# Fitting a minibinder to a Stage 0 sporulation protein A homolog

This site on the Stage 0 sporulation protein A homolog from Bacillota mixes oily side chains with arginines, lysines and glutamates. A binder faces the problem of covering nonpolar surface while leaving nearby charges either paired or open to water.

The target sequence, which may be one domain of the protein: MFGRRVLLADPDPEFRKKLKDLLQQQGYLVVAETEDGRSTLQAAFQNQPDIIIMEGKIPGSRGLEVARIIEEHRLAPVVLVTSHSHRELIEEAKFSAVLGYLTKPIDDANLMPALEMALATFKRLNKMEQENRKLKKMLEEKKLVDQAKRLLIEKKGMSEQAAYRHMQKLSMDHSSSLTKVAQRIITSLS

The starting design, a 66-residue minibinder with two helices joined by a loop: MSKKSKKEKEDEKFFKEVRAKLKYLKKLMKKVIKAHSDESDDSLEKLRQKLQKLMRKVMREWLPQQ

Here is the predicted structure of the unmutated complex.
């Protein structure tokens, strides 16, 4: 099991001390503490934390601007921890895609599950994006293969089955992907 | 003149510059990935990881100047 590296962003030093003690008791490592939005973003790049716990109204930030930058570029999951009187912040956070919300005062029962859920959600979102890229590539490859097959049928008089088998054989003979074979056929016969 | 403090204006400029820099780097990363589009899915994902790491290094070094 590895330690989770945390960036704490909150202007209240007493709250940061309490939260740091709680996190370290649970095996989290606080790698940086910040008090404003600019330093939070600098620390996020400097320290590459696994998770960021951030006050929603941190000085030097317009609401959730820091969280938006972090989430748009997948730097780390963000969990907001804020005062009860900042309900307007919850509505704004829907547009920033933060992965957790807690209101002060924090207790152990709510903090740890929120952090673990944010970490798990972030990992799942990254995996889904990777799978989406793979699916989009497979669809584009199918389009290329279909185009090459049509050219073999139209220009070389092959049946559909023969065209596909021809491409498979070229793929095996040249140790090339079926997509690469398709691209060469398109280039040569169009 | 302005209803915003000097600090707020400086922070707005800072975040705007960070967004622009990240957008530019992301565009460059997309170009590099496209130039290697014939590589395997595993190889492309490794390249994306390397480019993301490089982007973070560039931002880390650039940010102290802002």
């Amino acid at each position: 099991m590895f330690g989770r590296r945390v960036l704490l962003a909150d202007p209240d030093p007493e709250f940061r001390k309490k939260l740091k003690d709680l996190l370290q008791q649970q095996g989290y490592l606080v790698v940086a503490e910040t008090e404003d939005g600019r330093s939070t973003l600098q620390a996020a790049f400097q320290n590459q934390p696994d998770i960021i716990i951030m006050e929603g109204k941190i000085p030097g930030s317009r609401g959730l601007e820091v969280a938006r930058i972090i989430e748009e570029h997948r730097l780390a999951p963000v969990v907001l921890v804020t005062s009860h009187s900042h309900r307007e912040l919850i509505e704004e956070a829907k547009f920033s895609a933060v992965l957790g919300y807690l209101t002060k005062p924090i207790d152990d029962a709510n903090l740890m599950p929120a952090l673990e859920m944010a970490l798990a959600t972030f990992k799942r979102l990254n995996k889904m994006e990777q799978e989406n890229r793979k699916l989009k590539k497979m669809l584009e490859e199918k389009k290329l293969v279909d185009q090459a097959k049509r050219l073999l049928i139209e220009k070389k008089g092959m049946s559909e089955q023969a065209a596909y088998r021809h491409m498979q054989k070229l793929s095996m003979d040249h140790s090339s992907s079926l997509t690469k074979v398709a691209q060469r056929i398109i280039t040569s016969l169009s | 003149m302005s209803k915003k403090s000097k600090k707020e204006k400086e922070d707005e400029k800072f975040f705007k510059e960070v967004r622009a820099k990240l957008k530019y780097l992301k565009k460059l990363m997309k170009k590099v990935i496209k130039a290697h589009s014939d590589e395997s899915d595993d190889s492309l994902e490794k390249l994306r990881q390397k480019l993301q790491k490089l982007m973070r290094k560039v931002m880390r070094e650039w940010l102290p100047q802002q």

All structures and binding effects here come from computation, not measurement. Each trial makes substitutions in the reference, the best design so far, which gives way only to a variant that ranks better.

## 1. What happens with serine in place of Met59?

Met59, on the binder's second helix, rests against the target's Phe45. The calculation strongly disfavors the substitution and finds no reliable bound arrangement. Serine is short and polar, so it probably leaves bare an aromatic surface that methionine covers. The starting design remains the reference.

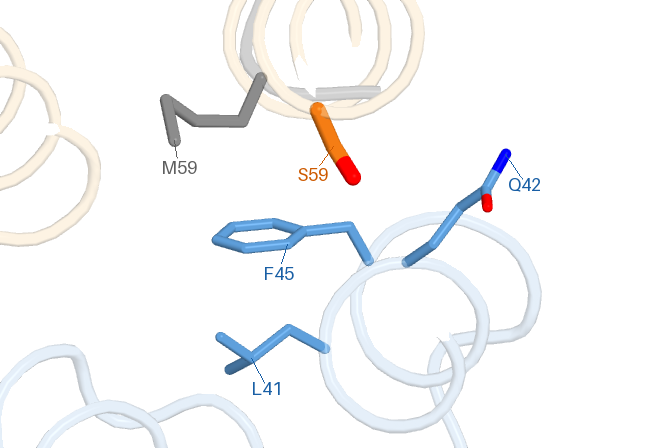
Serine (orange) in place of Met59 (gray), with target Leu41, Gln42 and Phe45 (blue). Here and below, any dashes link polar atoms that lie close in one sampled model; only those that persist from model to model count as bonds in the text.

## 2. How does serine fare in place of Glu10?

Glu10, on the first helix, has no lasting contact with the target. The variant ranks better and becomes the reference. Ser10 hydrogen-bonds to the target's Arg38, plausibly because a short hydroxyl side chain is easier to hold in position than a flexible glutamate. Elsewhere, binder Lys4 now lies near the target's similarly charged Arg62.

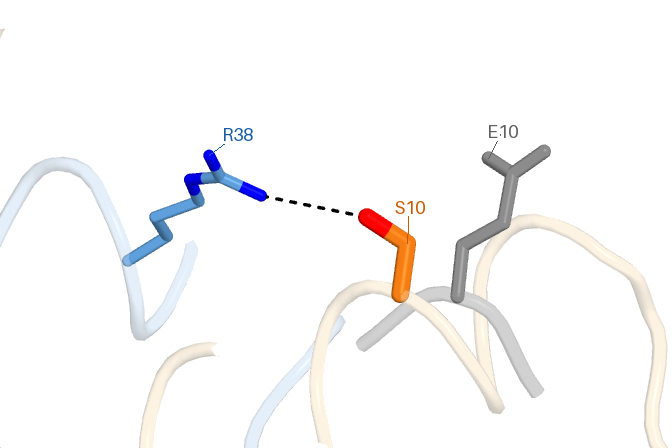
Serine in place of Glu10, with target Arg38.

## 3. What does phenylalanine do in place of Met55?

Met55, on the second helix, only grazes the target's Phe45. The ranking is essentially unchanged, so methionine stays. The new ring finds no steady partner on the target, suggesting that this position is too peripheral for added bulk to matter.

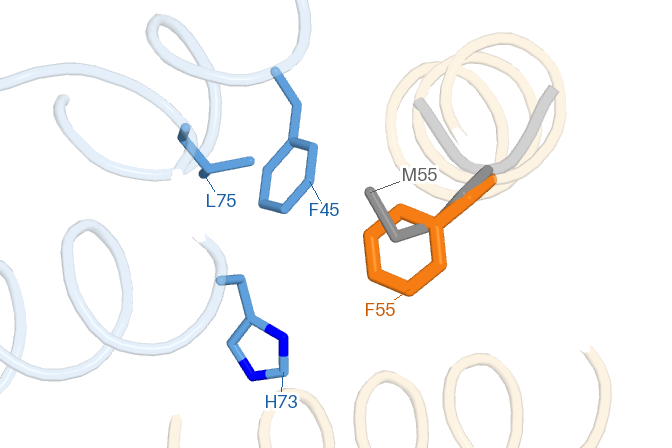
Phenylalanine in place of Met55, with target Phe45, His73 and Leu75.

## 4. What follows from substituting positions 22, 26, 38 and 60?

On the first helix, phenylalanine goes in place of Leu22, which lies against target Phe45 and His73, and arginine in place of Lys26, which brushes target Glu72. Lysine goes in place of both the loop's Asp38, salt-bridged to target Lys180, and the second helix's Arg60, which leans on target Phe45 and Gln46.

The set ranks far worse, with no dependable complex, and is dropped. A larger ring could crowd position 22, and charge reversal at 38 could repel the target's Lys180, but the effects cannot be separated.

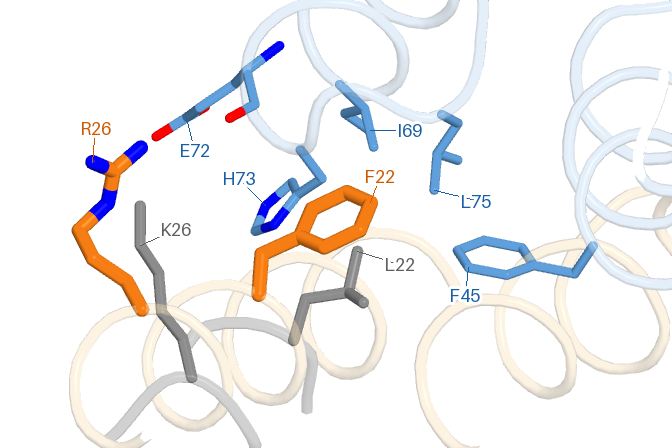
Phenylalanine in place of Leu22 and arginine in place of Lys26, overlaid on the earlier pose with target Phe45, Glu72 and His73.

## 5. What comes of aspartate in place of Glu12?

Glu12, on the first helix, makes glancing contact with the target's Arg62. The calculation has no clear preference, and glutamate is kept. Asp12 does form a salt bridge with that arginine, but competition from water may leave the pair worth little.

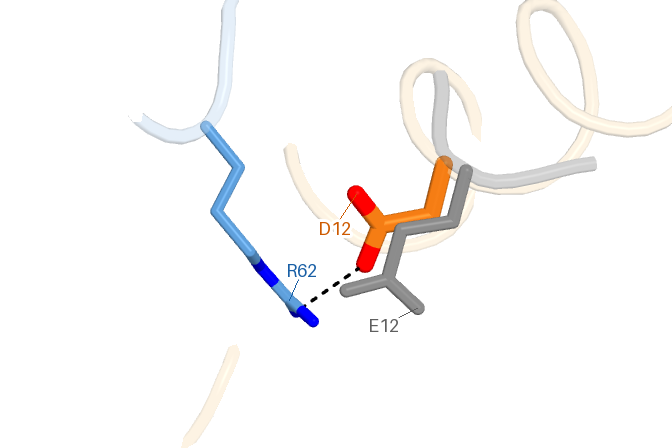
Aspartate in place of Glu12, with target Arg62.

## 6. What is the effect of asparagine in place of Asp41?

Asp41, early in the binder's second helix, sits against target Lys134 and forms a salt bridge with target Lys137. The variant ranks about level, leaving the reference as it is. The neutral amide keeps the Lys134 contact and loses the bridge, which therefore seems dispensable.

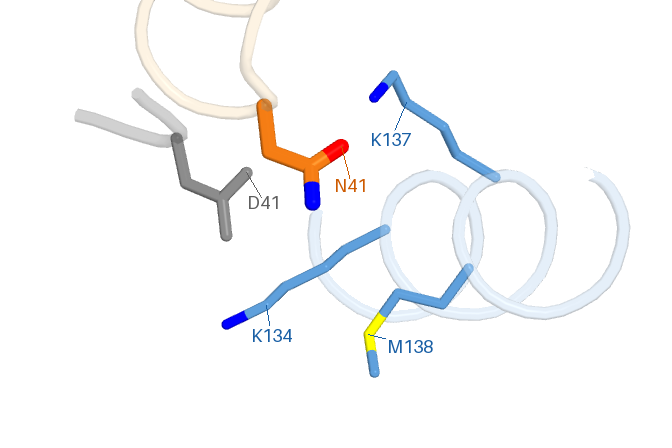
Asparagine in place of Asp41, with target Lys134 and Lys137.

## 7. How does glutamine compare in place of Arg56?

Arg56, on the second helix, lies against target Phe45 and Leu75 and hydrogen-bonds to the backbone of target Arg74. The substitution is computed to be roughly neutral and is not adopted. Gln56 still touches Leu75 and hydrogen-bonds to target Gln48 instead, so one polar contact may compensate for another.

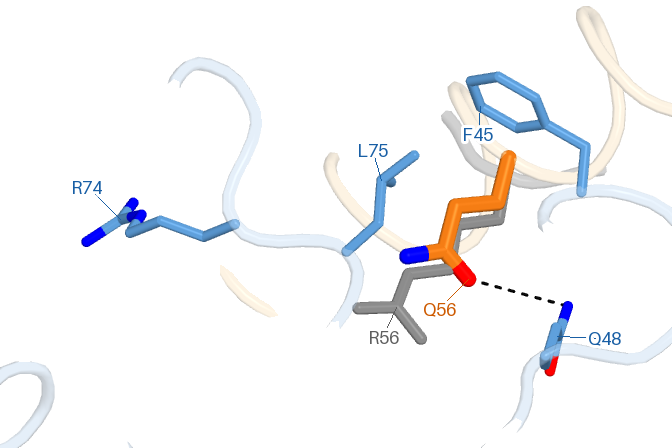
Glutamine in place of Arg56, with target Phe45, Gln48, Arg74 and Leu75.

## 8. What happens when positions 4, 14, 37 and 64 change together?

Aspartate goes in place of Lys4, near target Arg62, and serine in place of the first helix's Phe14, which covers target Arg38. Glutamate goes in place of the loop's Ser37, whose backbone hydrogen-bonds to target Lys137, and asparagine in place of Pro64, which skims target Gln42.

The combination is computed to be highly unfavorable and is set aside, with no trustworthy pose. Losing the aromatic ring is one possible cause, though this trial alone cannot assign blame.

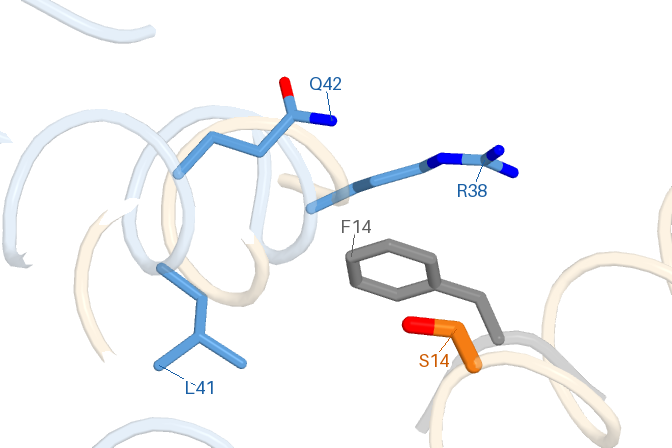
Serine in place of Phe14, overlaid on the earlier pose with target Arg38, Leu41 and Gln42.

## 9. What does glutamate do in place of Val18?

Val18, on the first helix, makes a nonpolar contact with the target's Leu41. The variant ranks much worse and has no convincing bound structure, so valine stays. A carboxylate pressed against leucine would likely shed water without gaining a compensating partner.

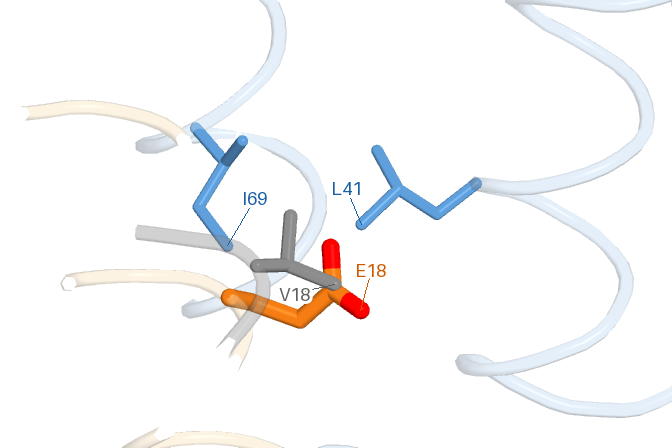
Glutamate in place of Val18, overlaid on the earlier pose with target Leu41 and Ile69.

## 10. How does lysine fare in place of Pro64?

Pro64, at the end of the second helix, only just reaches the target's Gln42. The ranking hardly moves, and the reference stands. Lys64 holds no steady target contact, while binder Glu12 settles against target Arg62. The helix tip apparently contributes little.

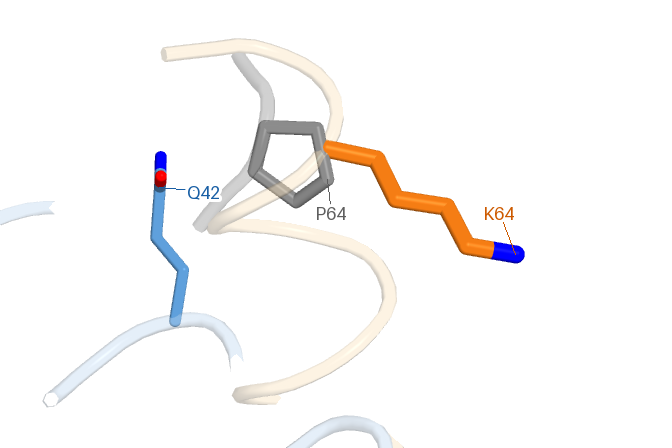
Lysine in place of Pro64, with target Gln42.

## 11. What comes of glutamine in place of Lys4?

Lys4, in the binder's opening loop, places a positive charge near the target's Arg62. The calculation treats the variant as about equal, so lysine is retained. Gln4 has no lasting target contact, and binder Arg19 now approaches target Arg68. The original repulsion may be weak, or this new one may offset its removal.

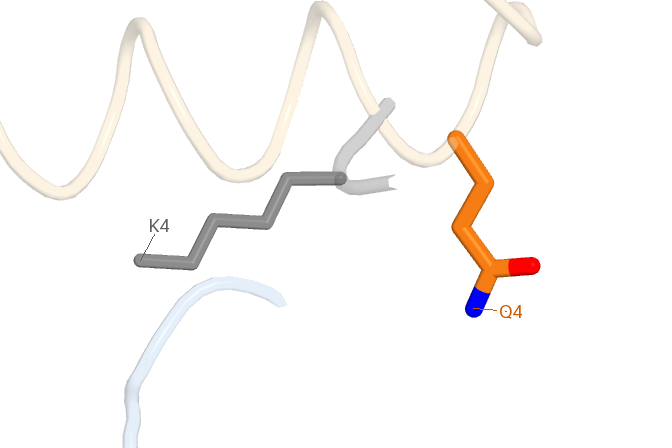
Glutamine in place of Lys4, with the old binder overlaid on the new pose and no target residue near enough to draw.

## 12. What is the effect of glutamate alone in place of Ser37?

Ser37, in the connecting loop, hydrogen-bonds through its backbone to the target's Lys137. The substitution is heavily disfavored by the calculation, yields no reliable complex and is discarded. The contacts do not explain this, since glutamate has the same backbone and complements lysine's charge. Perhaps the loop's shape depends on a small residue here.

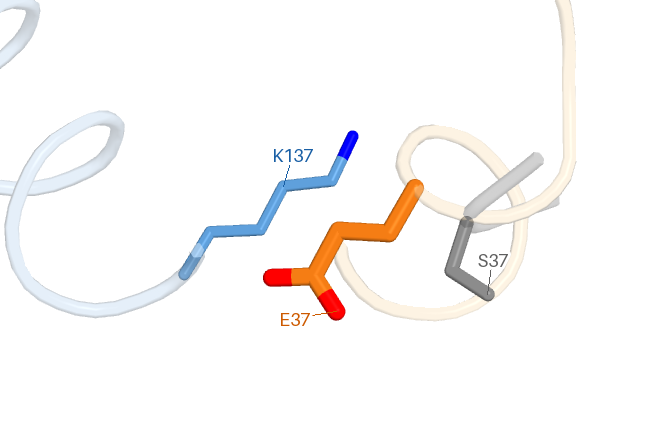
Glutamate in place of Ser37, overlaid on the earlier pose with target Lys137.

## 13. What follows from substituting positions 37, 52, 63 and 66?

Histidine goes in place of Ser37, the loop's link to target Lys137. On the second helix, leucine goes in place of Gln52, which brushes target His73, and tyrosine in place of Leu63, which rests on target Gln42 and Phase45's ring. Aspartate goes in place of the terminal Gln66, which grazes target Arg38.

This variant ranks far worse, lacks a credible pose and is not kept. Extra bulk at position 37 or 63 could be responsible, but neither substitution is isolated.

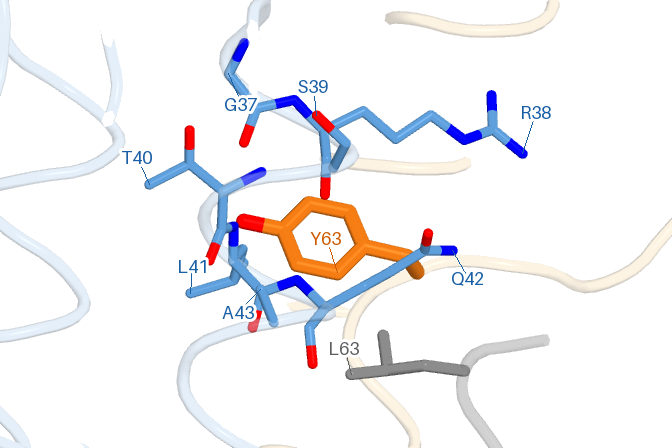
Tyrosine in place of Leu63, overlaid on the earlier pose with target Arg38, Leu41 and Gln42.

## 14. How does glutamine compare in place of Phe14?

The ring of binder Phe14 lies against the target's Arg38. The substitution is computed to be very unfavorable, with no dependable arrangement, so phenylalanine stays. An aromatic face can pack along arginine and attract its charge, a role that a flexible amide probably fills poorly.

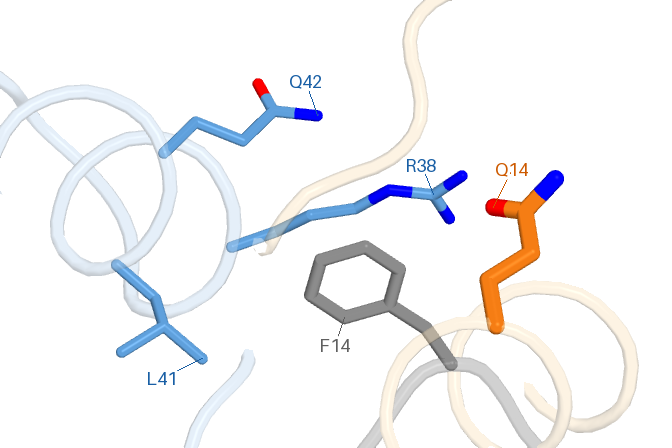
Glutamine in place of Phe14, overlaid on the earlier pose with target Arg38, Leu41 and Gln42.

## 15. What happens when positions 41, 43, 55 and 64 change together?

All sit on the second helix. Glycine goes in place of Asp41, which contacts target Lys134 and Lys137, and alanine in place of Ser43, which has no steady target partner. Phenylalanine goes in place of Met55 and lysine in place of Pro64, which skim target Phe45 and Gln42, respectively.

The calculation favors the set, and it becomes the reference. Gly41 only brushes the target lysines, Ala43 still has no partner, Phe55 grazes target Phe45 and His73, and Lys64 grazes target Gln46. Binder Asp42 gains a salt bridge to target Lys134, and binder Phe14 also reaches target Gln42. A subtle reseating may explain the gain. Phe55 and Lys64 are each neutral alone, and no single substitution can take the credit.

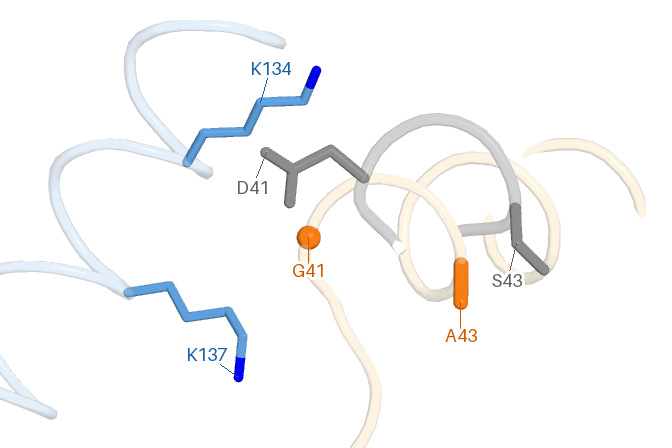
Glycine in place of Asp41 and alanine in place of Ser43, with target Lys134 and Lys137.

## 16. What comes of substituting positions 18, 22, 44 and 63?

On the first helix, glutamate goes in place of Val18, against target Leu41, and tyrosine in place of Leu22, against target Phe45 and His73. On the second, tryptophan goes in place of Leu44, against target Lys137, and phenylalanine in place of Leu63, against target Gln42 and Phe45.

The set is strongly disfavored, gives no reliable pose and is dropped. Given trial 9, Glu18 could account for this by itself, leaving the effect of the larger rings unknown.

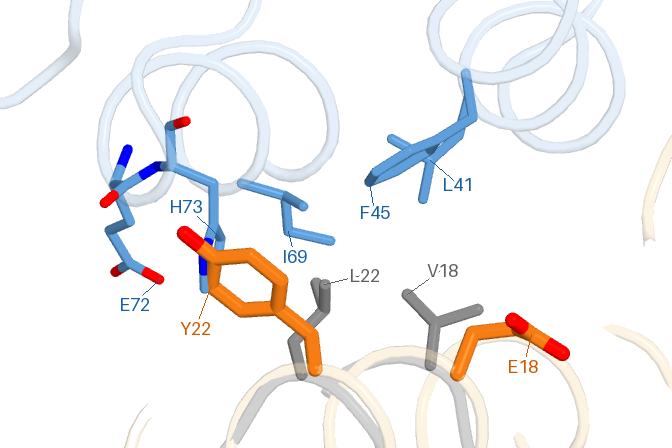
Tyrosine in place of Leu22 and glutamate in place of Val18, overlaid on the earlier pose with target Leu41, Phe45 and His73.

## 17. What does serine alone do in place of Phe14?

In the current reference, Phe14 rests on both Arg38 and Gln42 of the target. The variant ranks much worse, without a convincing complex, and the reference holds. As with glutamine here, the likely cause is loss of the broad aromatic face.

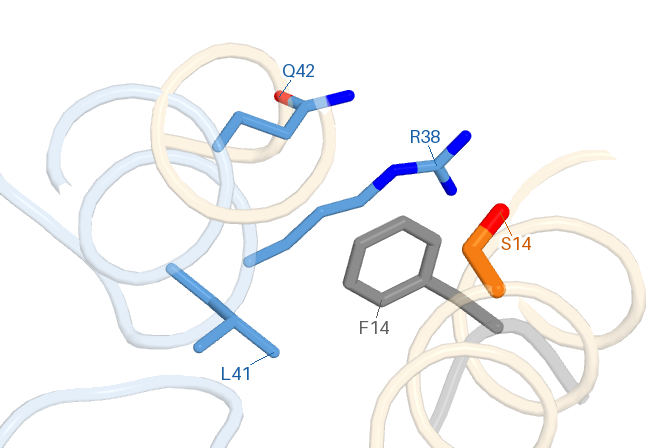
Serine in place of Phe14, overlaid on the earlier pose with target Arg38, Leu41 and Gln42.

## The resulting design and what the predictions favor

The best design overall comes from trial 15 and carries Ser10, Gly41, Ala43, Phe55 and Lys64. It ranks better than the start, and its interface is predicted with confidence.

Its sequence: MSKKSKKEKSDEKFFKEVRAKLKYLKKLMKKVIKAHSDESGDALEKLRQKLQKLFRKVMREWLKQQ

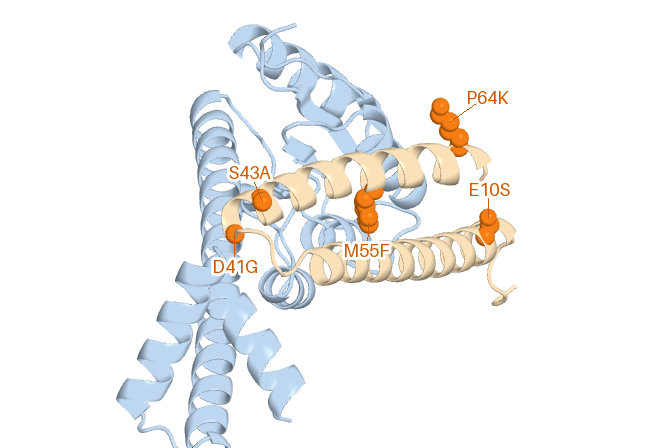
The final complex, with the target pale blue, the binder pale orange and side chains that differ from the start as orange spheres.

The predictions favor nonpolar cover for the target's Leu41 and Phe45, including a small hydrophobic residue at binder position 18 and a long one at 59. Binder Phe15, Leu22 and Leu63 extend that cover, though none is tested alone. Target Arg38 is best served by an aromatic ring at binder position 14 and a hydrogen-bonding serine at 10. The modelled interface also retains untested salt bridges from binder Arg19 to target Glu65 and Glu72, and from binder Glu45 to target Arg133.

Binder positions 4, 12, 41, 55, 56 and 64 tolerate the single substitutions tried, and gaining or losing a peripheral salt bridge need not shift the ranking. The predictions favor keeping serine at 37 and avoiding glutamate there or at 18, serine at 59, and serine or glutamine at 14.